# Mutating a minibinder against a bacterial oxidoreductase

Our target is the dimerization domain of a bacterial pyridine nucleotide-disulfide oxidoreductase.

Here is the target's sequence: MCSSDLSAMPAVVFTDPQAATVGLTEAQARIQGIKADSRTLSLENVPRALANFETAGFIKLVVEKESGRLIGAQILAPEAGEMIQTAVLAIRNRMTVQALADQLFPYLTLVEGLKLCAQTFSKDVKQLSCCAG

And here is our 65-residue starting minibinder: DQYEVILSIFEDDAEALREFLKQFAKEAAAKGKEGFAKEFIRELRKAASNNKKKRDAIEELLKEV

Folding the sequences together gives this model.
């Protein structure tokens, strides 16, 4: 839907760290009567962030609860503006968070954290230990 | 208005904001970037003027930094 696709327009602020958002927060979903669920992954669980000693921040993914479809993302991270584009495309293509978790991401990138966050919808964060310090 | 975007990411969770800023300031200090971190935090304080819980959390952090 062309008119509804404007809701998938990202907003990026180029502070250090950067902030980037797309779609709905949980609060915005609630206002619209959408049943939402979310997971937040601290950057301390993202291997590239650990390697760079830039672990202040997080990746948050918001889904429509019954379908698991990604409806929003909020990222506070050094390269949030680059990372958010993956969420934009996932939302625009109506991907579920499970489908996102199943994607191949380049190893040791900040954007890999989106996959890791998506995995927390079905896994304990401890089960991500291959990448956690 | 870019700092309002940052604040909105935390929604109603002023404690999450405080914890982020503590880690951010700690890492910045380790890298010799205290001045940039304080300026970032002060800009968030300005943007939080209409949200008492977030403003108070930032004010308390600035006393520590």
């Amino acid at each position: 839907m062309c008119s509804s696709d404007l809701s998938a327009m990202p907003a990026v602020v180029f502070t250090d760290p950067q902030a980037a958002t797309v779609g709905l927060t949980e609060a915005q979903a609630r206002i619209q009567g959408i049943k939402a669920d979310s997971r937040t992954l601290s950057l301390e669980n993202v291997p590239r962030a650990l390697a760079n000693f830039e672990t202040a921040g997080f990746i948050k993914l918001v889904v429509e609860k019954e379908s698991g479809r990604l409806i929003g993302a909020q990222i506070l991270a050094p390269e949030a503006g680059e990372m958010i584009q993956t969420a934009v495309l996932a939302i625009r293509n109506r991907m579920t968070v499970q489908a996102l978790a199943d994607q191949l991401f380049p190893y040791l990138t900040l954007v890999e954290g989106l996959k890791l966050c998506a995995q927390t919808f079905s896994k304990d964060v401890k089960q991500l230990s291959c990448c956690a310090g | 208005d870019q700092y309002e975007v940052i604040l909105s990411i935390f929604e109603d969770d002023a404690e999450a904001l405080r914890e982020f800023l503590k880690q951010f300031a700690k890492e910045a200090a380790a890298k010799g970037k205290e001045g940039f971190a304080k300026e970032f935090i002060r800009e968030l304080r300005k943007a939080a003027s209409n949200n008492k819980k977030k403003r108070d959390a930032i004010e308390e952090l600035l006393k520590e930094v």

Every structure and binding effect I describe is computed, not measured.

## I9V

My guess, from the prediction, is that I9V weakens binding. Ile9, in the binder's first helix, nestles against the target's Ala19, Thr21, Phe58 and Gln74. Valine, one carbon shorter, reaches only Ala19 and Phe58. The binder shifts, and its Tyr3 and Ile6 leave target Thr15. In this setting, valine seems to underfill the patch. The starting design remains our incumbent.

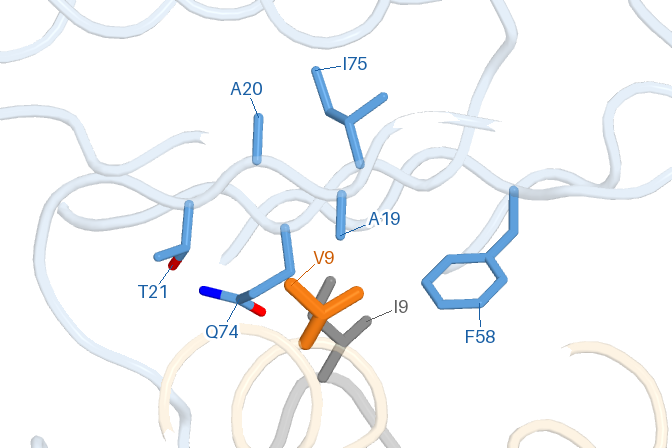
I9V beside target Ala19, Thr21, Phe58 and Gln74, with the old side chain gray, the new one orange and target residues blue. Only one of the repeated predictions is pictured each time, with dashes for its possible hydrogen bonds; the description keeps to bonds found in a majority of the models.

## F20S, E27K and F40W

With F20S, E27K and F40W, the predicted grip is looser than before. In helix 2, serine gives up Phe20's packing against target Pro17, Ala56, Gly57 and Leu76. Lys27 trades glutamate's hydrogen bonds to target Thr55 and Ala56 for a salt bridge with Asp16, and the binder moves. Trp40, in helix 3, still meets target Thr15. I can't divide the blame among these mutations.

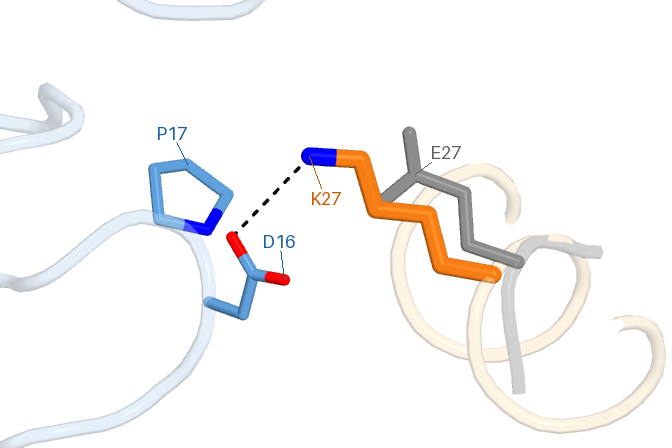
E27K near target Asp16 and Pro17, with the old binder laid onto the new pose.

## E27Y

Against this target, the E27Y variant is predicted to be a far worse binder than the incumbent. The binder's Glu27 lies along target Phe53, Glu54 and Thr55, hydrogen bonding to the Thr55 side chain and the backbone of Thr55 and Ala56. A bulky phenol probably can't reproduce that carboxylate network, but the variant has no reliable placement for us to inspect.

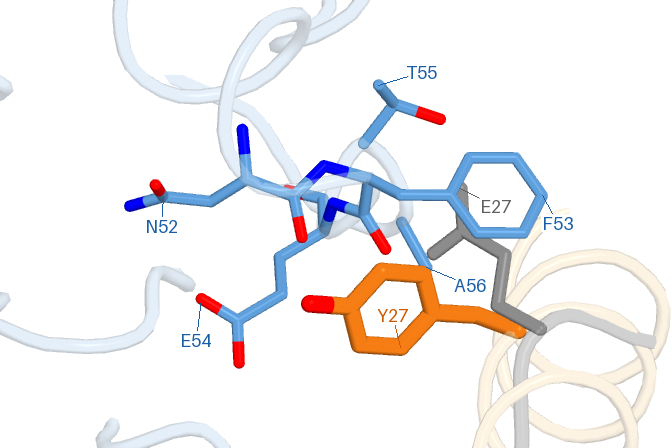
E27Y laid onto the earlier pose, beside target Phe53, Glu54, Thr55 and Ala56.

## E11D and Q23D

Introducing E11D and Q23D is expected to lower binding. In the loop after helix 1, Asp11 keeps glutamate's salt bridge to target Lys60 and adds a hydrogen bond to the target's Ala27 backbone, but stops packing against Thr25. In helix 2, Asp23 loses glutamine's hydrogen bond to target Thr55 and only grazes Ala56. The binder also shifts, and either shortened side chain could be responsible.

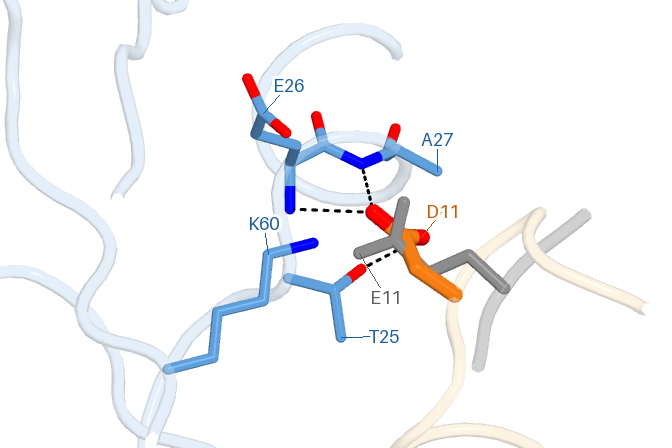
E11D among target Thr25, Glu26, Ala27 and Lys60.

## E11P, E27Q and K31L

On this prediction, E11P, E27Q and K31L would make binding much weaker. No dependable pose emerges, so consider what we remove. Proline can't keep Glu11's salt bridge to target Lys60, leucine can't keep Lys31's to target Glu54, and glutamine alters the group that bonds to target Thr55. These costs may add up.

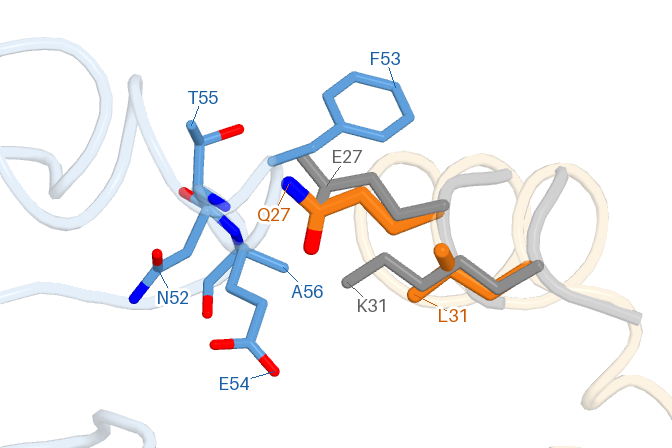
E27Q and K31L overlaid on the earlier pose, near target Phe53, Glu54 and Thr55.

## V5W, E27Y and A30L

I expect V5W, E27Y and A30L to weaken binding severely. Two small binder residues grow: Val5, which rests on target Val13, and Ala30, which just brushes target Phe53. Where this variant sits is uncertain. E27Y alone was already very costly, so we learn little about its companions.

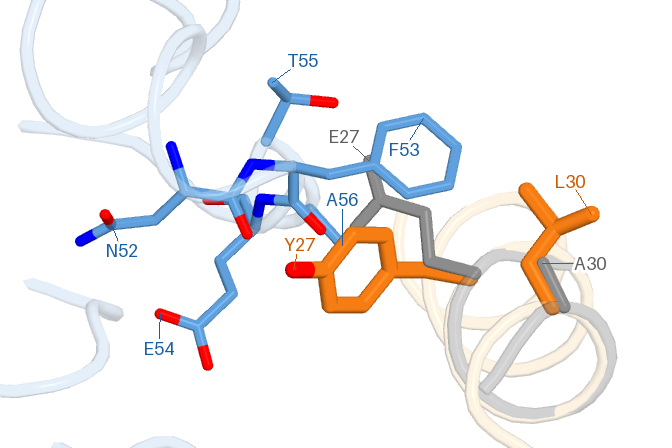
E27Y and A30L laid onto the earlier pose, along target Asn52 through Ala56.

## Q2A, I9V, E11V and E27D

The modelled grip of the Q2A, I9V, E11V and E27D variant is far looser than before. We trim Gln2 beside target Val13 and Ile9 beside target Phe58, remove the charge paired with target Lys60, and shorten the carboxylate's reach toward target Thr55. Lost reach and charge are plausible causes, though there is no trustworthy pose to check.

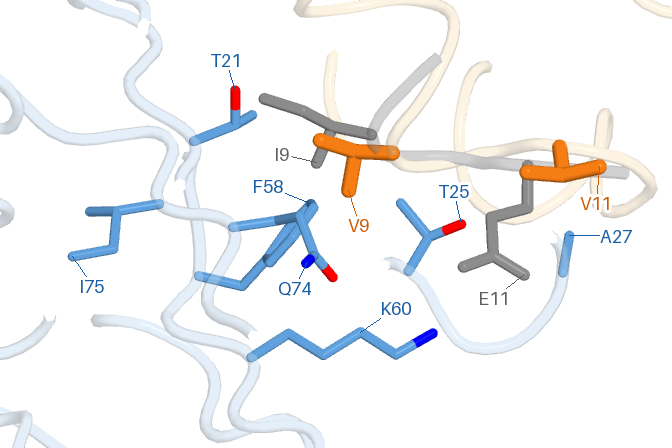
I9V and E11V overlaid on the earlier pose, near target Thr21, Thr25, Phe58 and Lys60.

## S8D

As for S8D, this variant is predicted to be a better binder than the incumbent. Neither serine nor aspartate at this helix 1 position holds a steady target contact. Elsewhere, binder Ala30 settles against target Phe53, while Ile6, Ile9 and Glu11 lose their packing with target Val13, Ala19 and Thr25, respectively. The contacts don't explain the gain. We carry S8D forward.

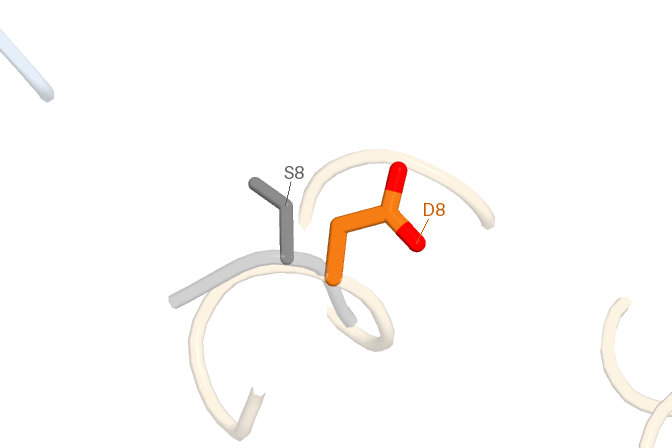
S8D, with no target residue close enough to draw.

## E11D

Introducing E11D alone is predicted to lower binding. Asp11 packs against target Thr25 and Ala27, and hydrogen bonds to Thr25 and the backbone of Glu26 and Ala27. But it loses the salt bridge to target Lys60 and sits near the negative charge of Glu26. I infer that, in this pose, the new hydrogen bonds don't repay the poorer charge pairing. The incumbent keeps Glu11.

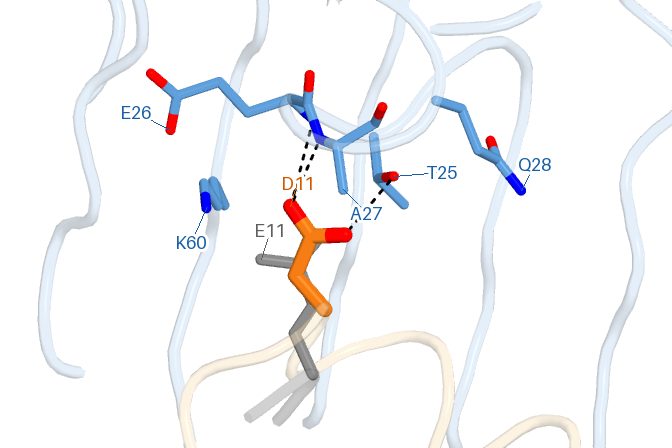
E11D beside target Thr25, Glu26, Ala27, Gln28 and Lys60.

## A28Q

On this prediction, A28Q would make binding stronger. Position 28 lies in the binder's second helix and has no lasting target contact before or after. The only new contact is remote, between binder Ile9 and target Leu76, so the benefit may be indirect. A28Q joins the incumbent.

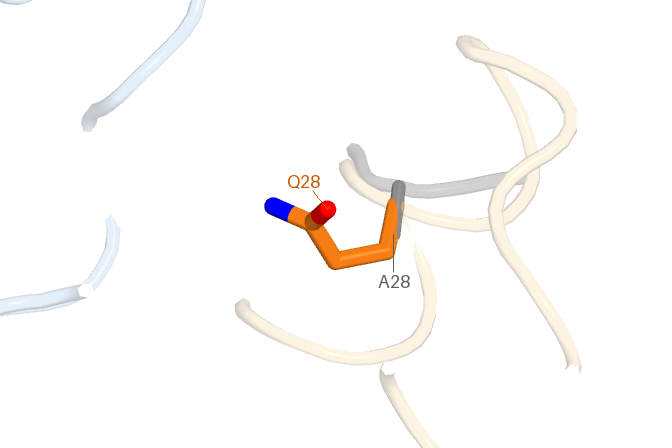
A28Q, with no target residue within drawing distance.

## Q2R and V5T

My prediction is that Q2R and V5T strengthen binding. Both sit early in helix 1 and keep their partners: Arg2 lies against target Val13 and Thr15, and Thr5 against Val13. Arginine's long aliphatic stem and threonine's valine-like branching probably preserve that packing, though unchanged contacts can't tell us why the pair helps. We keep both.

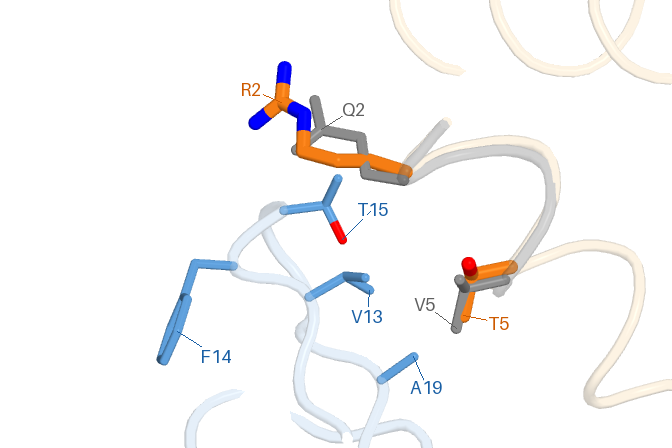
Q2R and V5T beside target Val13, Phe14, Thr15 and Ala19.

## I9Y and E27Y

With I9Y and E27Y, the computed grip is much looser than before. The incumbent's Ile9 fits among target Thr21, Phe58, Gln74, Ile75 and Leu76, where a tyrosine ring could be crowded. But the variant can't be placed with confidence, and disrupting Glu27's hydrogen bonds might account for the whole loss.

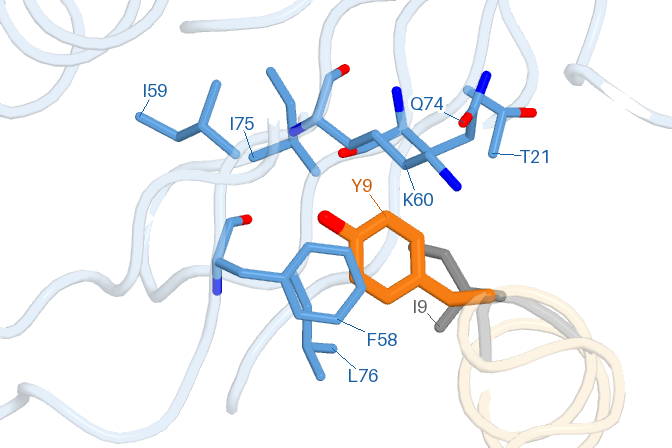
I9Y laid onto the earlier pose, among target Thr21, Phe58, Gln74 and Leu76.

## I9V

Toward our target, the I9V variant of the current design is predicted to be a worse binder than the incumbent. Valine holds on to target Phe58 and picks up Ala19, but lets go of Thr21, Gln74, Ile75 and Leu76. Once again, shortening this side chain by itself appears to sacrifice useful packing.

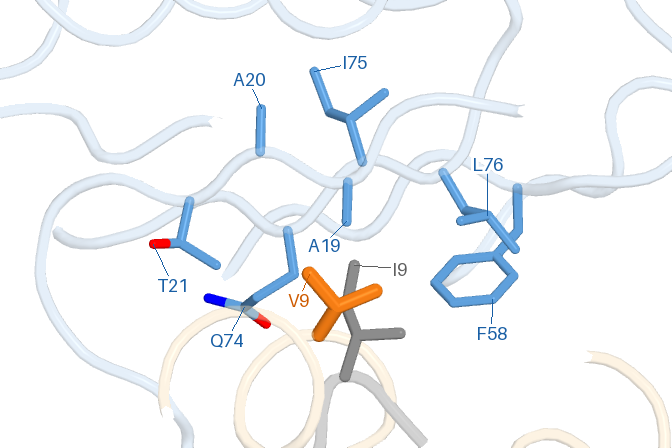
I9V near target Ala19, Thr21, Phe58, Gln74, Ile75 and Leu76.

## E27Q

Introducing E27Q is expected to lower binding sharply. Glutamine is nearly glutamate's size, but it is neutral and swaps an accepting oxygen for a donating nitrogen group. No convincing pose survives. This suggests that the incumbent's arrangement depends on a carboxylate accepting hydrogen bonds from target Thr55 and Ala56.

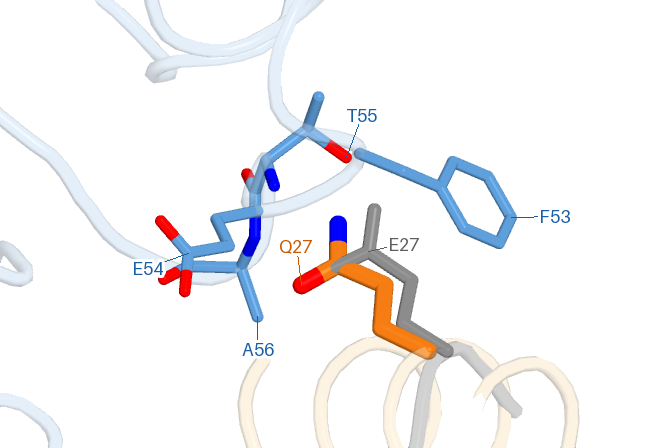
E27Q overlaid on the earlier pose, beside target Phe53, Glu54, Thr55 and Ala56.

## F10E, F20Y and E27Y

On this prediction, F10E, F20Y and E27Y would make binding far weaker. Binder Phe10 covers target Phe58 and Leu76, greasy neighbors for a glutamate, and Tyr20 adds a hydroxyl to the ring that met target Pro17 and Leu76. With the pose unresolved and E27Y present again, I can't judge either mutation separately.

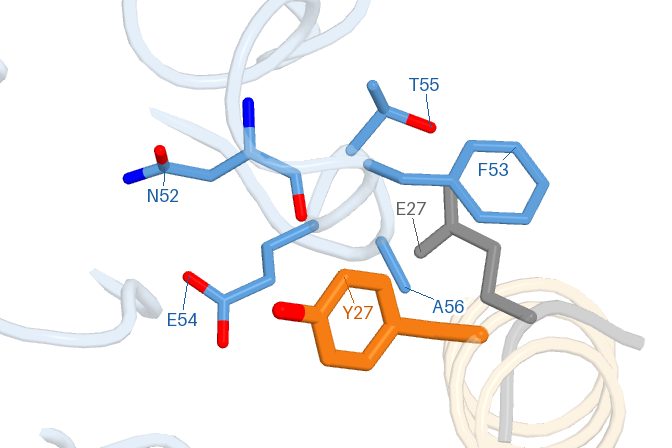
E27Y laid onto the earlier pose, next to target Asn52 through Ala56.

## I9V and K33L

My guess, going by the computation, is that I9V and K33L greatly weaken binding. Valine shortens the side chain facing target Phe58 and Gln74, while Lys33 sits in a binder loop with no steady target partner. The loss exceeds that of I9V alone, hinting that leucine adds a cost, but without a reliable pose I can't say how.

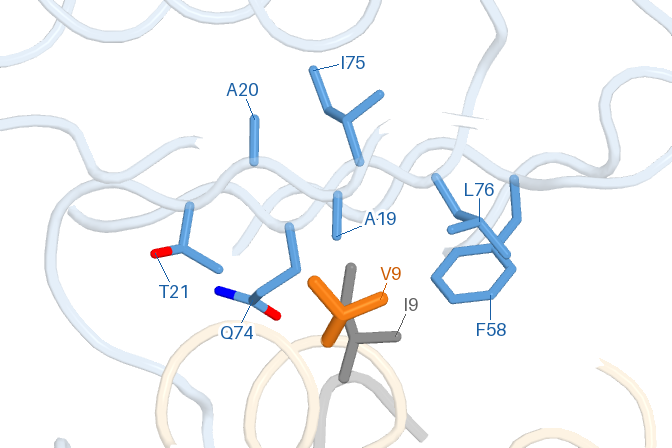
I9V among target Ala19, Thr21, Phe58, Gln74 and Leu76.

## I9V, E11D, E27Q and K52Q

With I9V, E11D, E27Q and K52Q, the predicted grip is tighter than before. Three of these mutations hurt individually, but here the binder repositions. Val9 rests on target Ala19, Ala20 and Phe58. Asp11 bonds to the backbone of target Glu26 and Ala27 while keeping the Lys60 salt bridge, though Glu26's like charge is close. Gln27 leaves the target's Thr55 region to hydrogen bond with the backbone of Asp16.

Along helix 1, Thr5, Ile6 and Asp8 gain contact with target Ala11, Val13 and Thr25, respectively, while Arg2, Tyr3 and Ile6 leave target Thr15. Position 52, in helix 4, has no steady target contact either way. The new pose may suit side chains that the old one didn't, and no single mutation earns the credit. All four go forward.

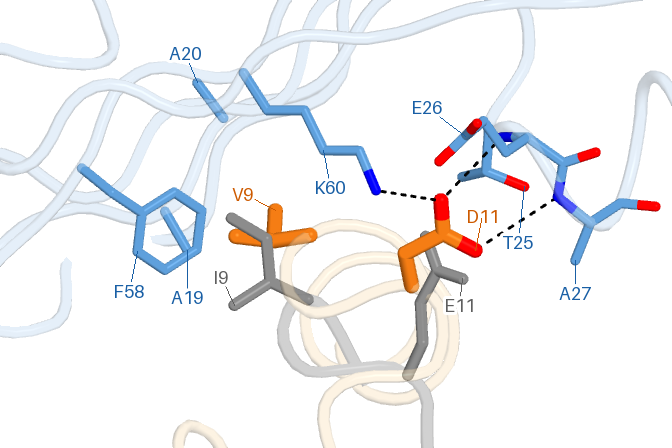
I9V and E11D near target Ala19, Ala20, Glu26, Ala27, Phe58 and Lys60.

## E4Q, E39D and K54I

For this target, the E4Q, E39D and K54I variant is predicted to be a better binder than the incumbent. The mutations lie in helices 1, 3 and 4, and none of these positions steadily touches the target before or after. Binder Val9 gains target Thr21, and binder Phe24 loses target Thr15. That exchange offers no clear explanation. We keep all three.

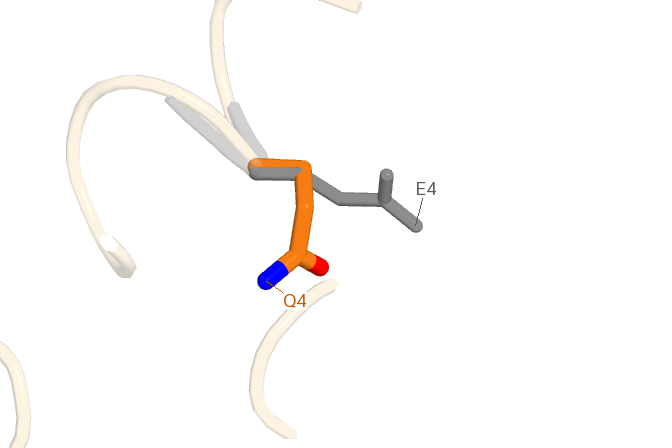
E4Q, with no target residue near enough to be shown.

## What this target wants

That variant is our best overall, predicted to bind far better than the start, with a confidently modelled interface. It carries Q2R, E4Q, V5T, S8D, I9V, E11D, E27Q, A28Q, E39D, K52Q and K54I.

Here is its sequence: DRYQTILDVFDDDAEALREFLKQFAKQQAAKGKEGFAKDFIRELRKAASNNQKIRDAIEELLKEV

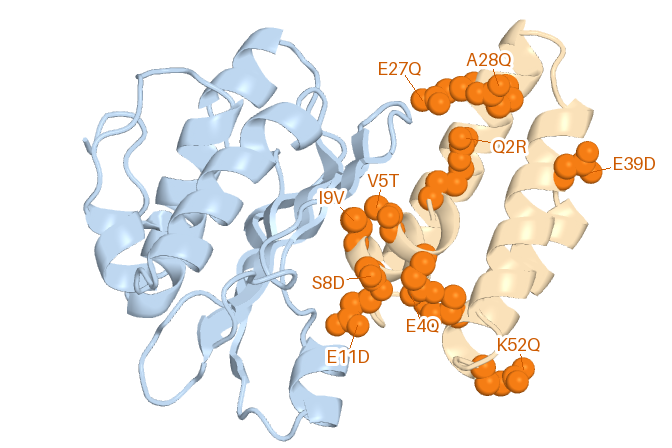
The whole final complex, with the target pale blue, the binder pale orange and side chains that differ from the start as orange spheres.

The predictions favor a first helix that lays nonpolar surface across the target's strands. Binder Arg2, Thr5 and Ile6 gather around target Val13. Position 9 suits a branched aliphatic side chain against target Thr21 and Phe58: isoleucine in the original pose, valine in the final one. Binder Phe10 and Phe20 cover target Leu76, though neither was mutated alone.

Around the following loop, the favored design is acidic. Position 11 offers a carboxylate to target Lys60, Asp12 pairs with target Arg30, and Asp8 now hydrogen bonds to target Gln28. Position 27 calls for a hydrogen-bonding side chain matched to the pose: glutamate at target Thr55 and Ala56, or glutamine at target Asp16.

The predictions argue against tyrosine at 27, and against making I9V, E11D or E27Q alone. They favor judging such mutations in combination, and paying attention to positions away from the interface, where several of the predicted gains arise.